Changes to a minibinder against a Chromobacterium Knr4/Smi1-like domain-containing protein

Target sequence: MTQYLPLGISSEDLNFLIKHGVKLDKRKKQQMLQAYNFKERPSTTTLIDFFGKLDISPAQDYLEFLSKYNGGKPEPSAIKIKTKSISIQYFYAHSTPLASCTLDYAITMYKGRIPLGYIPIAHDSGGSLLLLSCIGNNKGEVYYWDHNDEADCSAEPFFGNMAKVATSFTDLDRMFQ

Starting binder sequence: MSEAQEQRRFIDDNLSAMPDFLKEAKKNGDNVPPKEKLKDIADSADDEDNLFAALRFLKELES

The two are predicted to dock like this:
């Protein structure tokens, strides 16, 4: 069963990074600790209101994930897509002290770059995304959006750089290895 | 190509393929990448992605 670790970084893991030569300023360390200790989780009502203001209605199993975990770092983190293994860094949270890890940030940043009716729900190690379909006959399906094959800036978003990964968030959750 | 450009390209390539890079290093018995490479990953870690990737990478190498 996949676990979802808090977004931030624990004090022990911050010390581990410093031991291995990673330098972190005081502000960044404080942000990571605050996010790691952030325990608030949105109610289903809060989530429906949040997505409703964006004219989006995600499938229930994804809303339940957000209500239970509020995003987070999957453990194990890898999924296989065809012959390629990708590592998912984290799932975006509804709310967190790390502003760049929120759904609002991600939806805003990728607006106009991904097809209408899809939302970014996770970010891989290479800058690519998992997208959740919130529309049509494929509502609830999860797609891998390949950053390296994104449409030209003058073109409409298209499905050519997307590959179906899972039929639902529940199925996606079972794929981590 | 300047030394800085080569270093940036190495970081970008390895961040994209970090799980595969880790698997290959373990299969070959390779040592942990030089600490200056990990520092360059951390210097680009104004983005939380790079910091999380560095943590997973280092933990896998020590496991």
């Amino acid at each position: 069963m996949t676990q979802y670790l808090p977004l931030g970084i624990s004090s022990e893991d911050l010390n581990f990074l410093i031991k291995h030569g990673v330098k972190l300023d005081k502000r960044k360390k404080q942000q990571m600790l605050q996010a790691y200790n952030f325990k608030e989780r949105p109610s289903t009502t809060t989530l429906i209101d949040f997505f409703g203001k964006l004219d989006i209605s995600p499938a229930q199993d994804y809303l339940e994930f957000l209500s239970k975990y509020n995003g987070g770092k999957p453990e194990p983190s890898a999924i296989k897509i065809k012959t390629k293994s990708i590592s998912i860094q984290y799932f975006y949270a509804h709310s967190t002290p790390l502003a760049s890890c929120t759904l609002d940030y991600a939806i805003t940043m990728y607006k106009g770059r991904i097809p209408l009716g899809y939302i970014p729900i996770a970010h891989d190690s290479g800058g690519s995304l998992l997208l959740l379909s919130c529309i049509g006959n494929n509502k609830g399906e999860v797609y891998y959006w390949d950053h390296n094959d994104e449409a030209d800036c003058s073109a409409e978003p298209f499905f050519g750089n997307m590959a179906k990964v899972a039929t639902s968030f529940t199925d996606l959750d079972r794929m981590f290895q | 190509m300047s030394e800085a450009q080569e270093q940036r390209r190495f970081i970008d390539d390895n961040l994209s393929a970090m799980p595969d890079f880790l698997k290959e290093a373990k299969k070959n018995g390779d040592n942990v990448p030089p600490k200056e490479k990990l520092k360059d990953i951390a210097d680009s870690a104004d983005d939380e992605d790079n910091l999380f990737a560095a943590l997973r990478f280092l933990k896998e190498l020590e496991s």

Every structure and binding outcome here comes from computation, not from measurement.

1. Asp43Glu, in the binder's second helix, improves the modelled interface. The starting design has no reliable placement on the target, whereas Glu43 rests against target Val22 and Lys23 and hydrogen-bonds to the Lys23 backbone. The extra methylene probably supplies the reach, and this mutant becomes the best design so far.

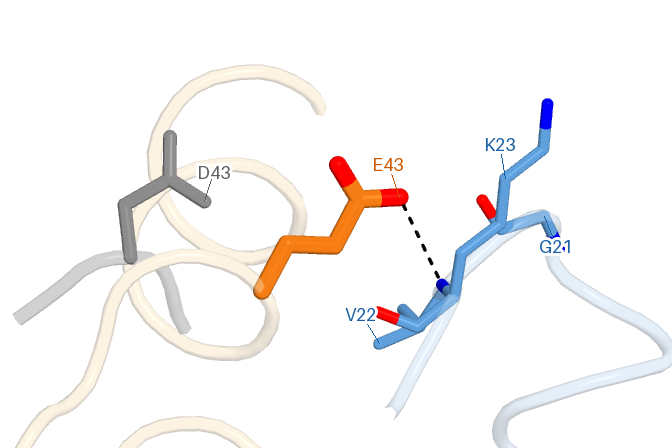
Asp43Glu beside target Gly21, Val22 and Lys23, with the old side chain gray, the new one orange and target residues blue. Only one of the repeated predictions is pictured each time, with dashes for its possible hydrogen bonds; the text counts only contacts that most of the models share.

2. Ala4Gly, in the first helix, is predicted to be harmless but brings no gain. Neither residue keeps a consistent contact with the target in this pose, and Ala4 stays.

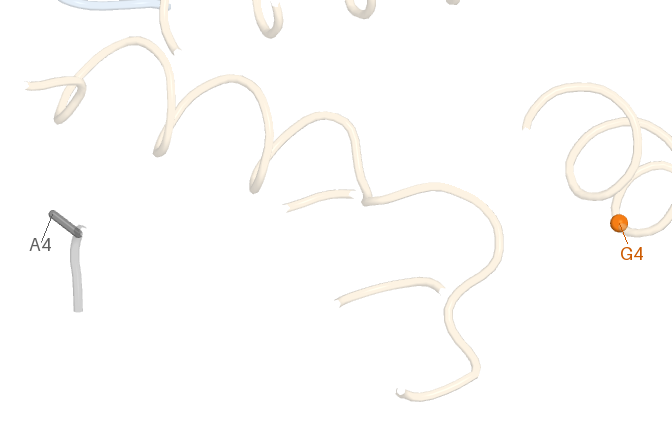
Ala4Gly, with no target residue near enough to draw.

3. Asp12Leu with Lys39Tyr underperforms in silico. Asp12, in the first helix, lay against target Gly126, while Lys39, in the second, touched target Val22 and hydrogen-bonded to the His20 backbone. The mutant cannot be docked with confidence, and either change could be responsible. Both are dropped.

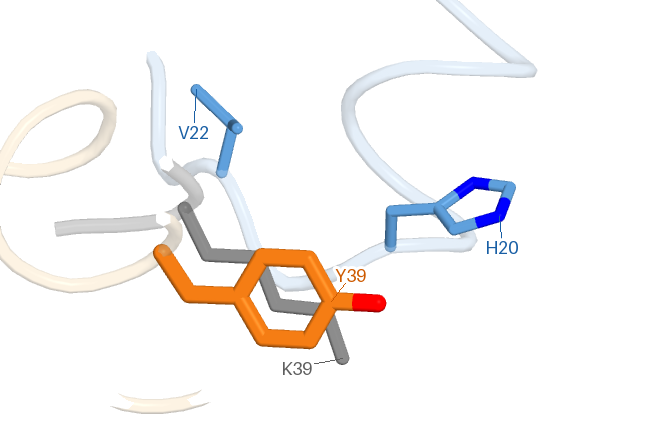
Lys39Tyr near target His20 and Val22.

4. Pro19Gln is predicted to stabilize the complex greatly. Pro19 had no persistent contact, while Gln19 meets target Gly126. The pose shifts: binder Ala4 and Gln5 reach target Met109, and Gln5 hydrogen-bonds to the Thr108 backbone, although binder Asp49 loses a backbone bond to target Gln89. Proline lacks the amide hydrogen that a helix needs, so removing it may let the first helix seat better along its length. This is now the best design so far.

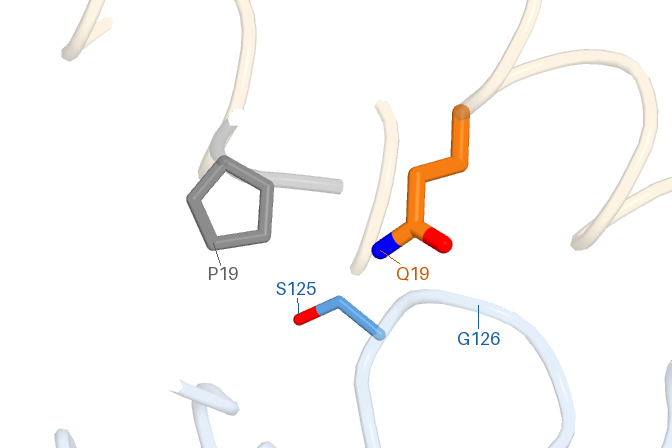
Pro19Gln near target Ser125 and Gly126.

5. With Asp12Ile and Leu15Thr, the modelled interface deteriorates sharply. Asp12 had been hydrogen-bonding to target Tyr110 and forming a salt bridge with Arg113; isoleucine can do neither and only grazes Gly126 and Gly127. Leu15 covered those target glycines, but the shorter Thr15 loses touch. Binder Ala4 and Gln5 also let go, and the pair is discarded.

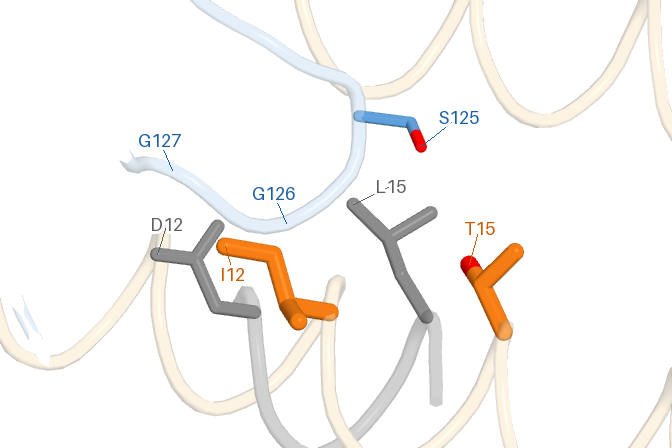
Asp12Ile and Leu15Thr near target Ser125, Gly126 and Gly127.

6. The Asp13Lys, Asp49Gln mutant is expected to be a weaker binder. Lys13 only brushes target His147, to which Asp13 hydrogen-bonded. In the third helix, Gln49 keeps the bond to target Tyr90 but loses His123. Binder Asp12 also gives up its salt bridge to target Arg113, perhaps disturbed by the charge reversal next door. Both aspartates stay.

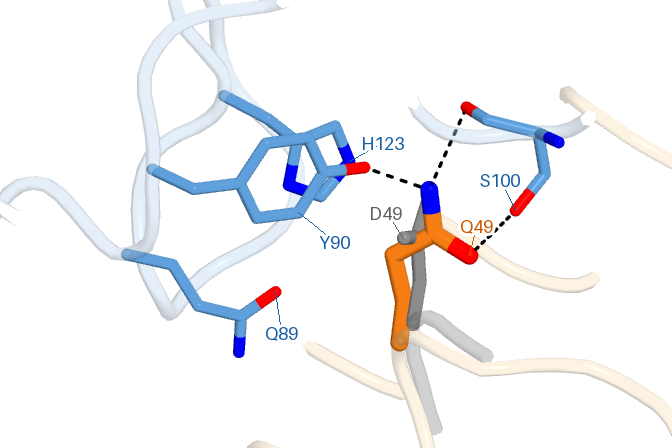
Asp49Gln among target Gln89, Tyr90, Ser100 and His123.

7. Asp12Tyr together with Phe57Tyr is predicted to be very harmful. Tyr12 lies against target Ser125 and Gly126, abandoning the aspartate's bonds to Tyr110 and Arg113. In the third helix, Tyr57 loses the contact Phe57 had with target Ser125. The pose moves and binder Ala4 and Gln5 disengage, so neither change is kept.

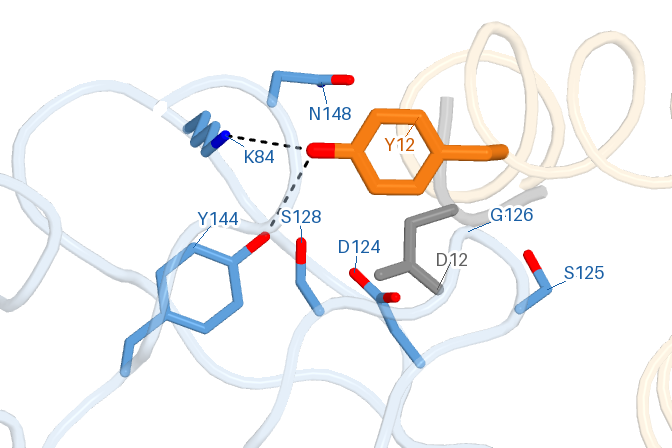
Asp12Tyr near target Asp124, Ser125, Gly126 and Asn148.

8. Leu15Ile plus Glu62Leu underperforms badly in silico. Ile15 touches target Gly127 and His147 where leucine covered Gly126 and Gly127. Leu62, at the end of the third helix, still meets target Phe16 and His20 but cannot make the glutamate's hydrogen bond to His20. In the shifted pose the third helix gains contacts, while the first loses its bonds to target Tyr105 and Thr108. The pair is set aside.

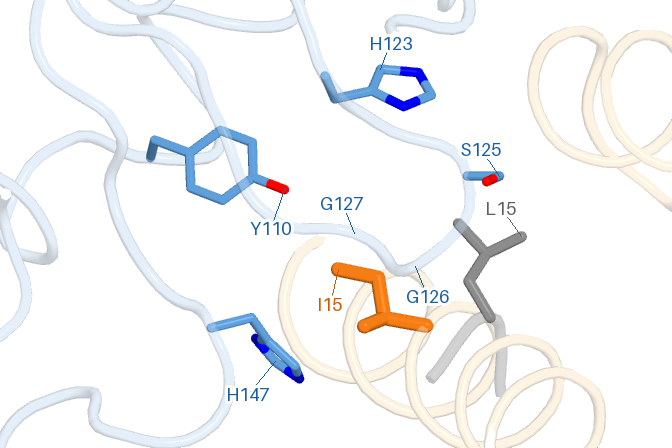
Leu15Ile near target Gly126, Gly127 and His147.

9. Arg9Leu is predicted to destabilize the complex severely. Arg9, in the first helix, formed a salt bridge with target Glu150 and lay against Cys153 and Arg113, despite the latter's like charge. With leucine, no dependable pose emerges, suggesting that a long, charged side chain matters here. Arg9 remains.

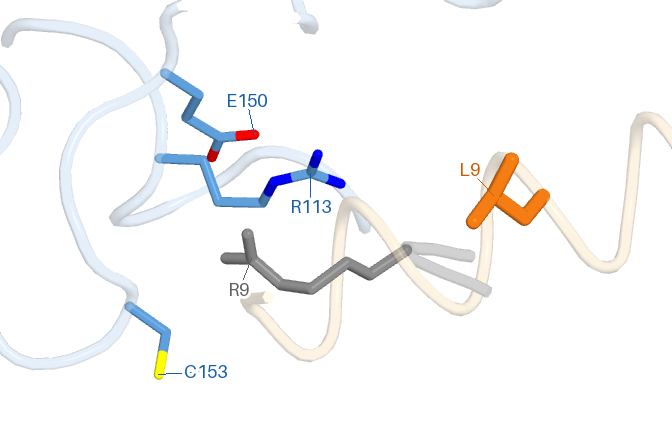
Arg9Leu near target Arg113, Glu150 and Cys153.

10. Ala42Glu is expected to give a much weaker binder. Ala42, in the second helix, sat against target Val22, and the mutant has no convincing placement. A larger, charged group plausibly fits poorly against that nonpolar neighbour, and alanine is retained.

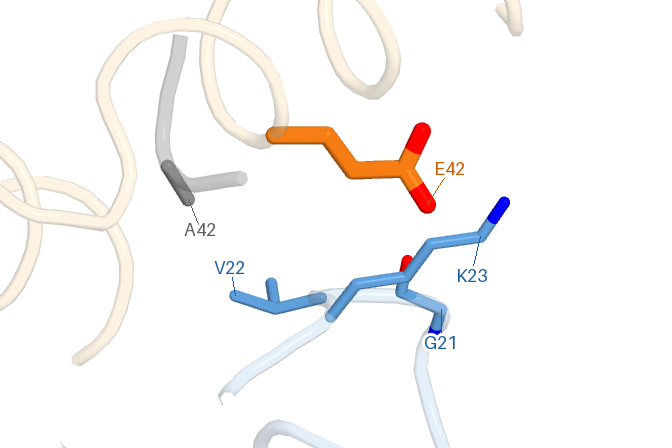
Ala42Glu beside target Gly21, Val22 and Lys23.

11. The modelled interface deteriorates greatly with Gln5Leu and Leu15Phe. Leu5 loses the glutamine's bond to the target Thr108 backbone and its contact with Met109. Phe15 leaves the two target glycines for Ser87, and binder Arg8 releases target Tyr105. Either change might unseat the first helix, and neither is carried forward.

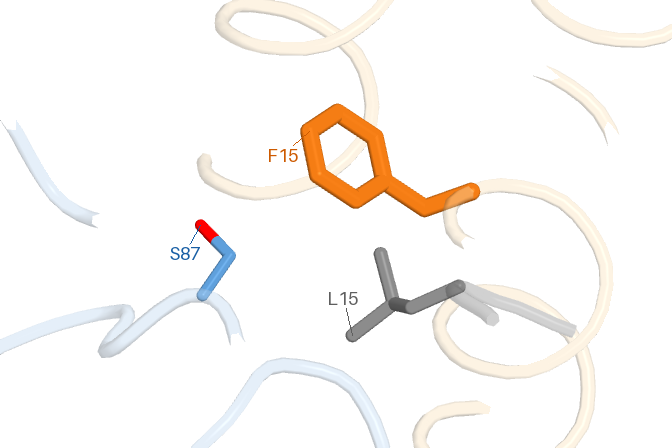
Leu15Phe near target Ser87.

12. Phe57Ser combined with Glu62Val is predicted to be highly harmful. Phe57 had contacted target Ser125, and Glu62 had engaged Phe16 and His20. With both side chains shortened, the binder has no trustworthy pose, so the loss cannot be traced to particular contacts. Both changes are dropped.

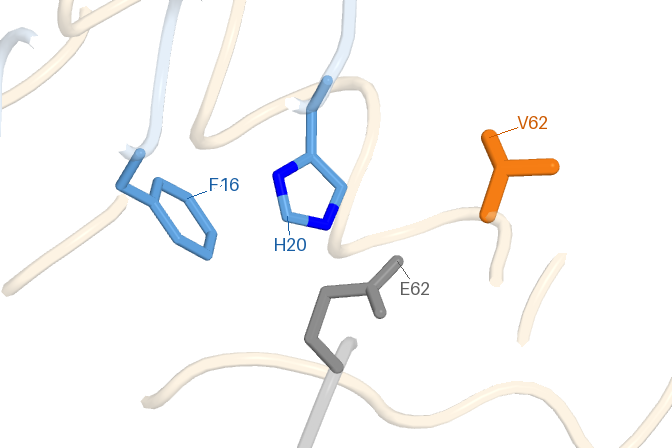
Glu62Val near target Phe16 and His20.

13. The Ser16Asp, Ala42Gly mutant underperforms by a wide margin in silico. Ser16, in the first helix, hydrogen-bonded to target Asn148 and, backbone to backbone, to Gly126; Asp16 holds neither. Gly42 lacks the methyl group that met target Val22. The pose shifts, binder Ala4 and Gln5 detach, and the best design so far stands.

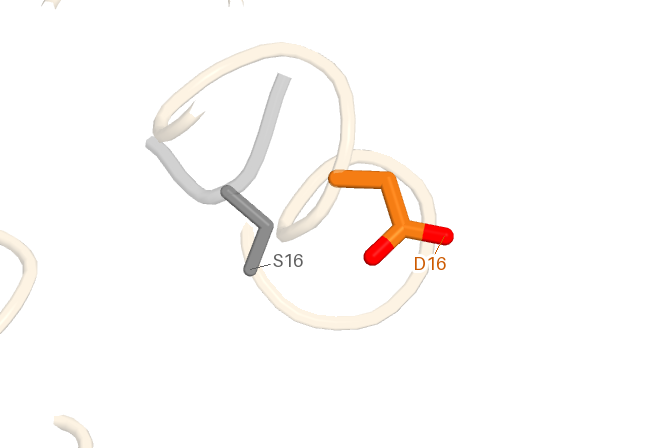
Ser16Asp, with no target residue near enough to draw.

14. Glu48Asp with Leu51Phe, both in the third helix, is predicted to be helpful. Asp48 keeps the hydrogen bond to target Ser100 and trades contact with Leu98 for Met32. Phe51 retains the leucine's target partners, Ile9, Leu24, Lys28 and Met32, and adds Leu17. Binder Phe52 and Leu55 lose target Ile9, but Phe52 gains Leu98, binder Arg56 rests against target Gln89, and the binder's Ala45 backbone bonds to target Lys28. The ring may fill this largely hydrophobic pocket better, though the two changes are not tested apart. Both enter the best design so far.

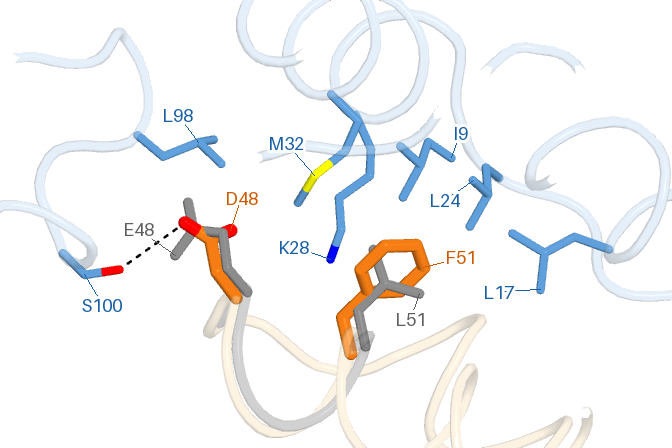
Leu51Phe and Glu48Asp among target Ile9, Leu17, Leu24, Lys28, Met32, Leu98 and Ser100.

15. Asp12Gln is predicted to destabilize the complex strongly. Gln12 hydrogen-bonds to the target Gly126 backbone, forfeiting Tyr110, His147 and the Arg113 salt bridge, and binder Ala4 and Gln5 come away again. This change is made alone and agrees with the paired ones at position 12: the short, negative side chain seems to be what counts. Asp12 stays.

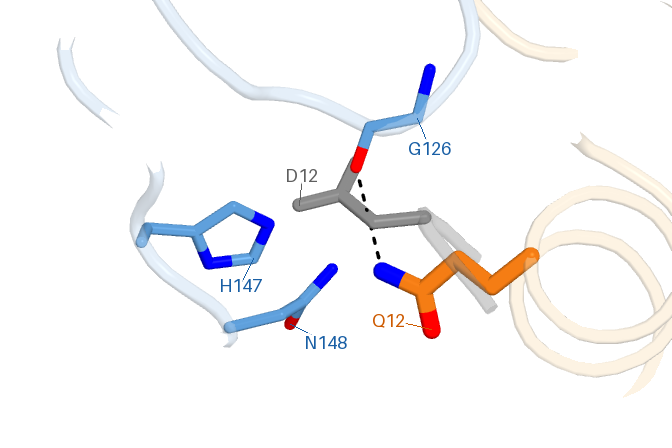
Asp12Gln near target Gly126, His147 and Asn148.

16. Arg9Lys makes the modelled interface deteriorate markedly. Lys9 keeps the charge but makes no lasting contact with target Glu150, Cys153 or Arg113, and binder Asp12 loses its salt bridge too. Taken with the leucine result, this suggests that the site needs arginine's reach and flat guanidinium group, which is retained.

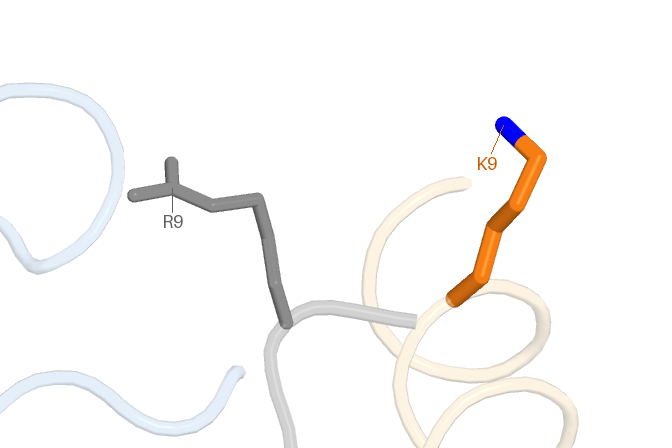
Arg9Lys, with no target residue near enough to draw.

17. Glu3Lys leaves the predicted binding essentially unchanged. Neither side chain, at the start of the first helix, engages the target consistently, which probably explains why reversing the charge matters so little. Glu3 is kept.

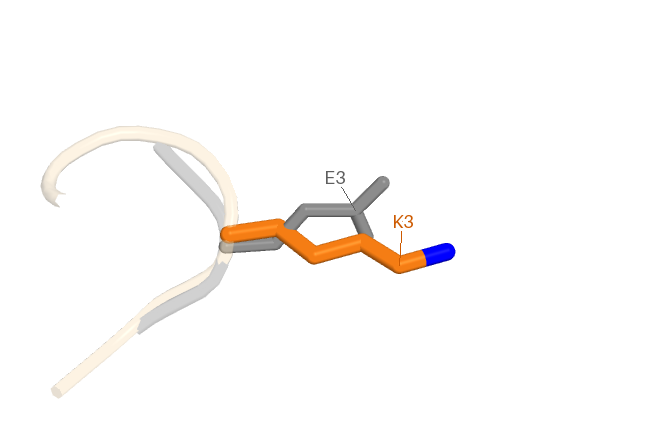
Glu3Lys, with no target residue near enough to draw.

The best design overall is mutant 14, carrying Pro19Gln, Asp43Glu, Glu48Asp and Leu51Phe. It has a confidently modelled interface and is expected to be a far stronger binder than the start.

Final binder sequence: MSEAQEQRRFIDDNLSAMQDFLKEAKKNGDNVPPKEKLKDIAESADDDDNFFAALRFLKELES

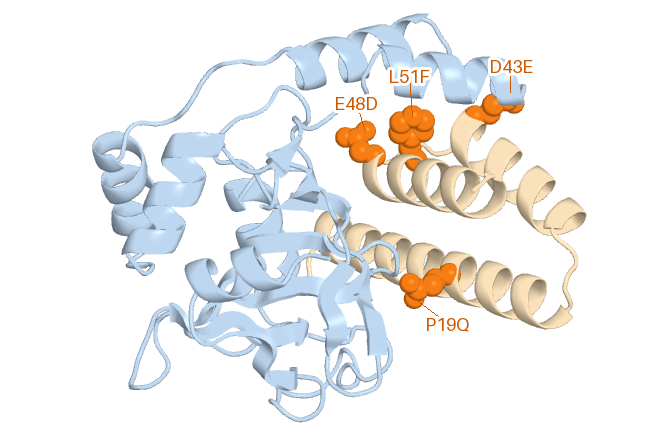
The final complex, with the target pale blue, the binder pale orange and side chains that differ from the start as orange spheres.

Against this target, the predictions favor a first helix with closely matched polar side chains: Arg9 for target Glu150, and Asp12 for target Tyr110 and Arg113. Glutamine is preferred to proline at binder position 19. Binder Gln5, Asp13, Leu15 and Ser16 look worth keeping, although they are only changed in pairs. The hold of binder Ala4 and Gln5 on target Thr108 and Met109 is lost in many of the poorer mutants.

In the second helix, the models favor a small nonpolar alanine at position 42, beside target Val22, and a glutamate at 43 that reaches the target Lys23 backbone. The third helix supplies the hydrophobic contacts: Phe51, favored together with Asp48, fills the pocket around target Ile9, Leu17, Leu24 and Met32, with binder Phe52, Leu55 and Leu58 alongside. Polar residues border this patch, with Asp49 bonding to target Tyr90, Glu62 to target His20, and the untested Arg56 to target Ser77, Ser87, Gln89 and Ser125.

The predictions argue against neutral side chains at binder position 12, a bulky acidic one at 42, and even the seemingly conservative lysine at 9.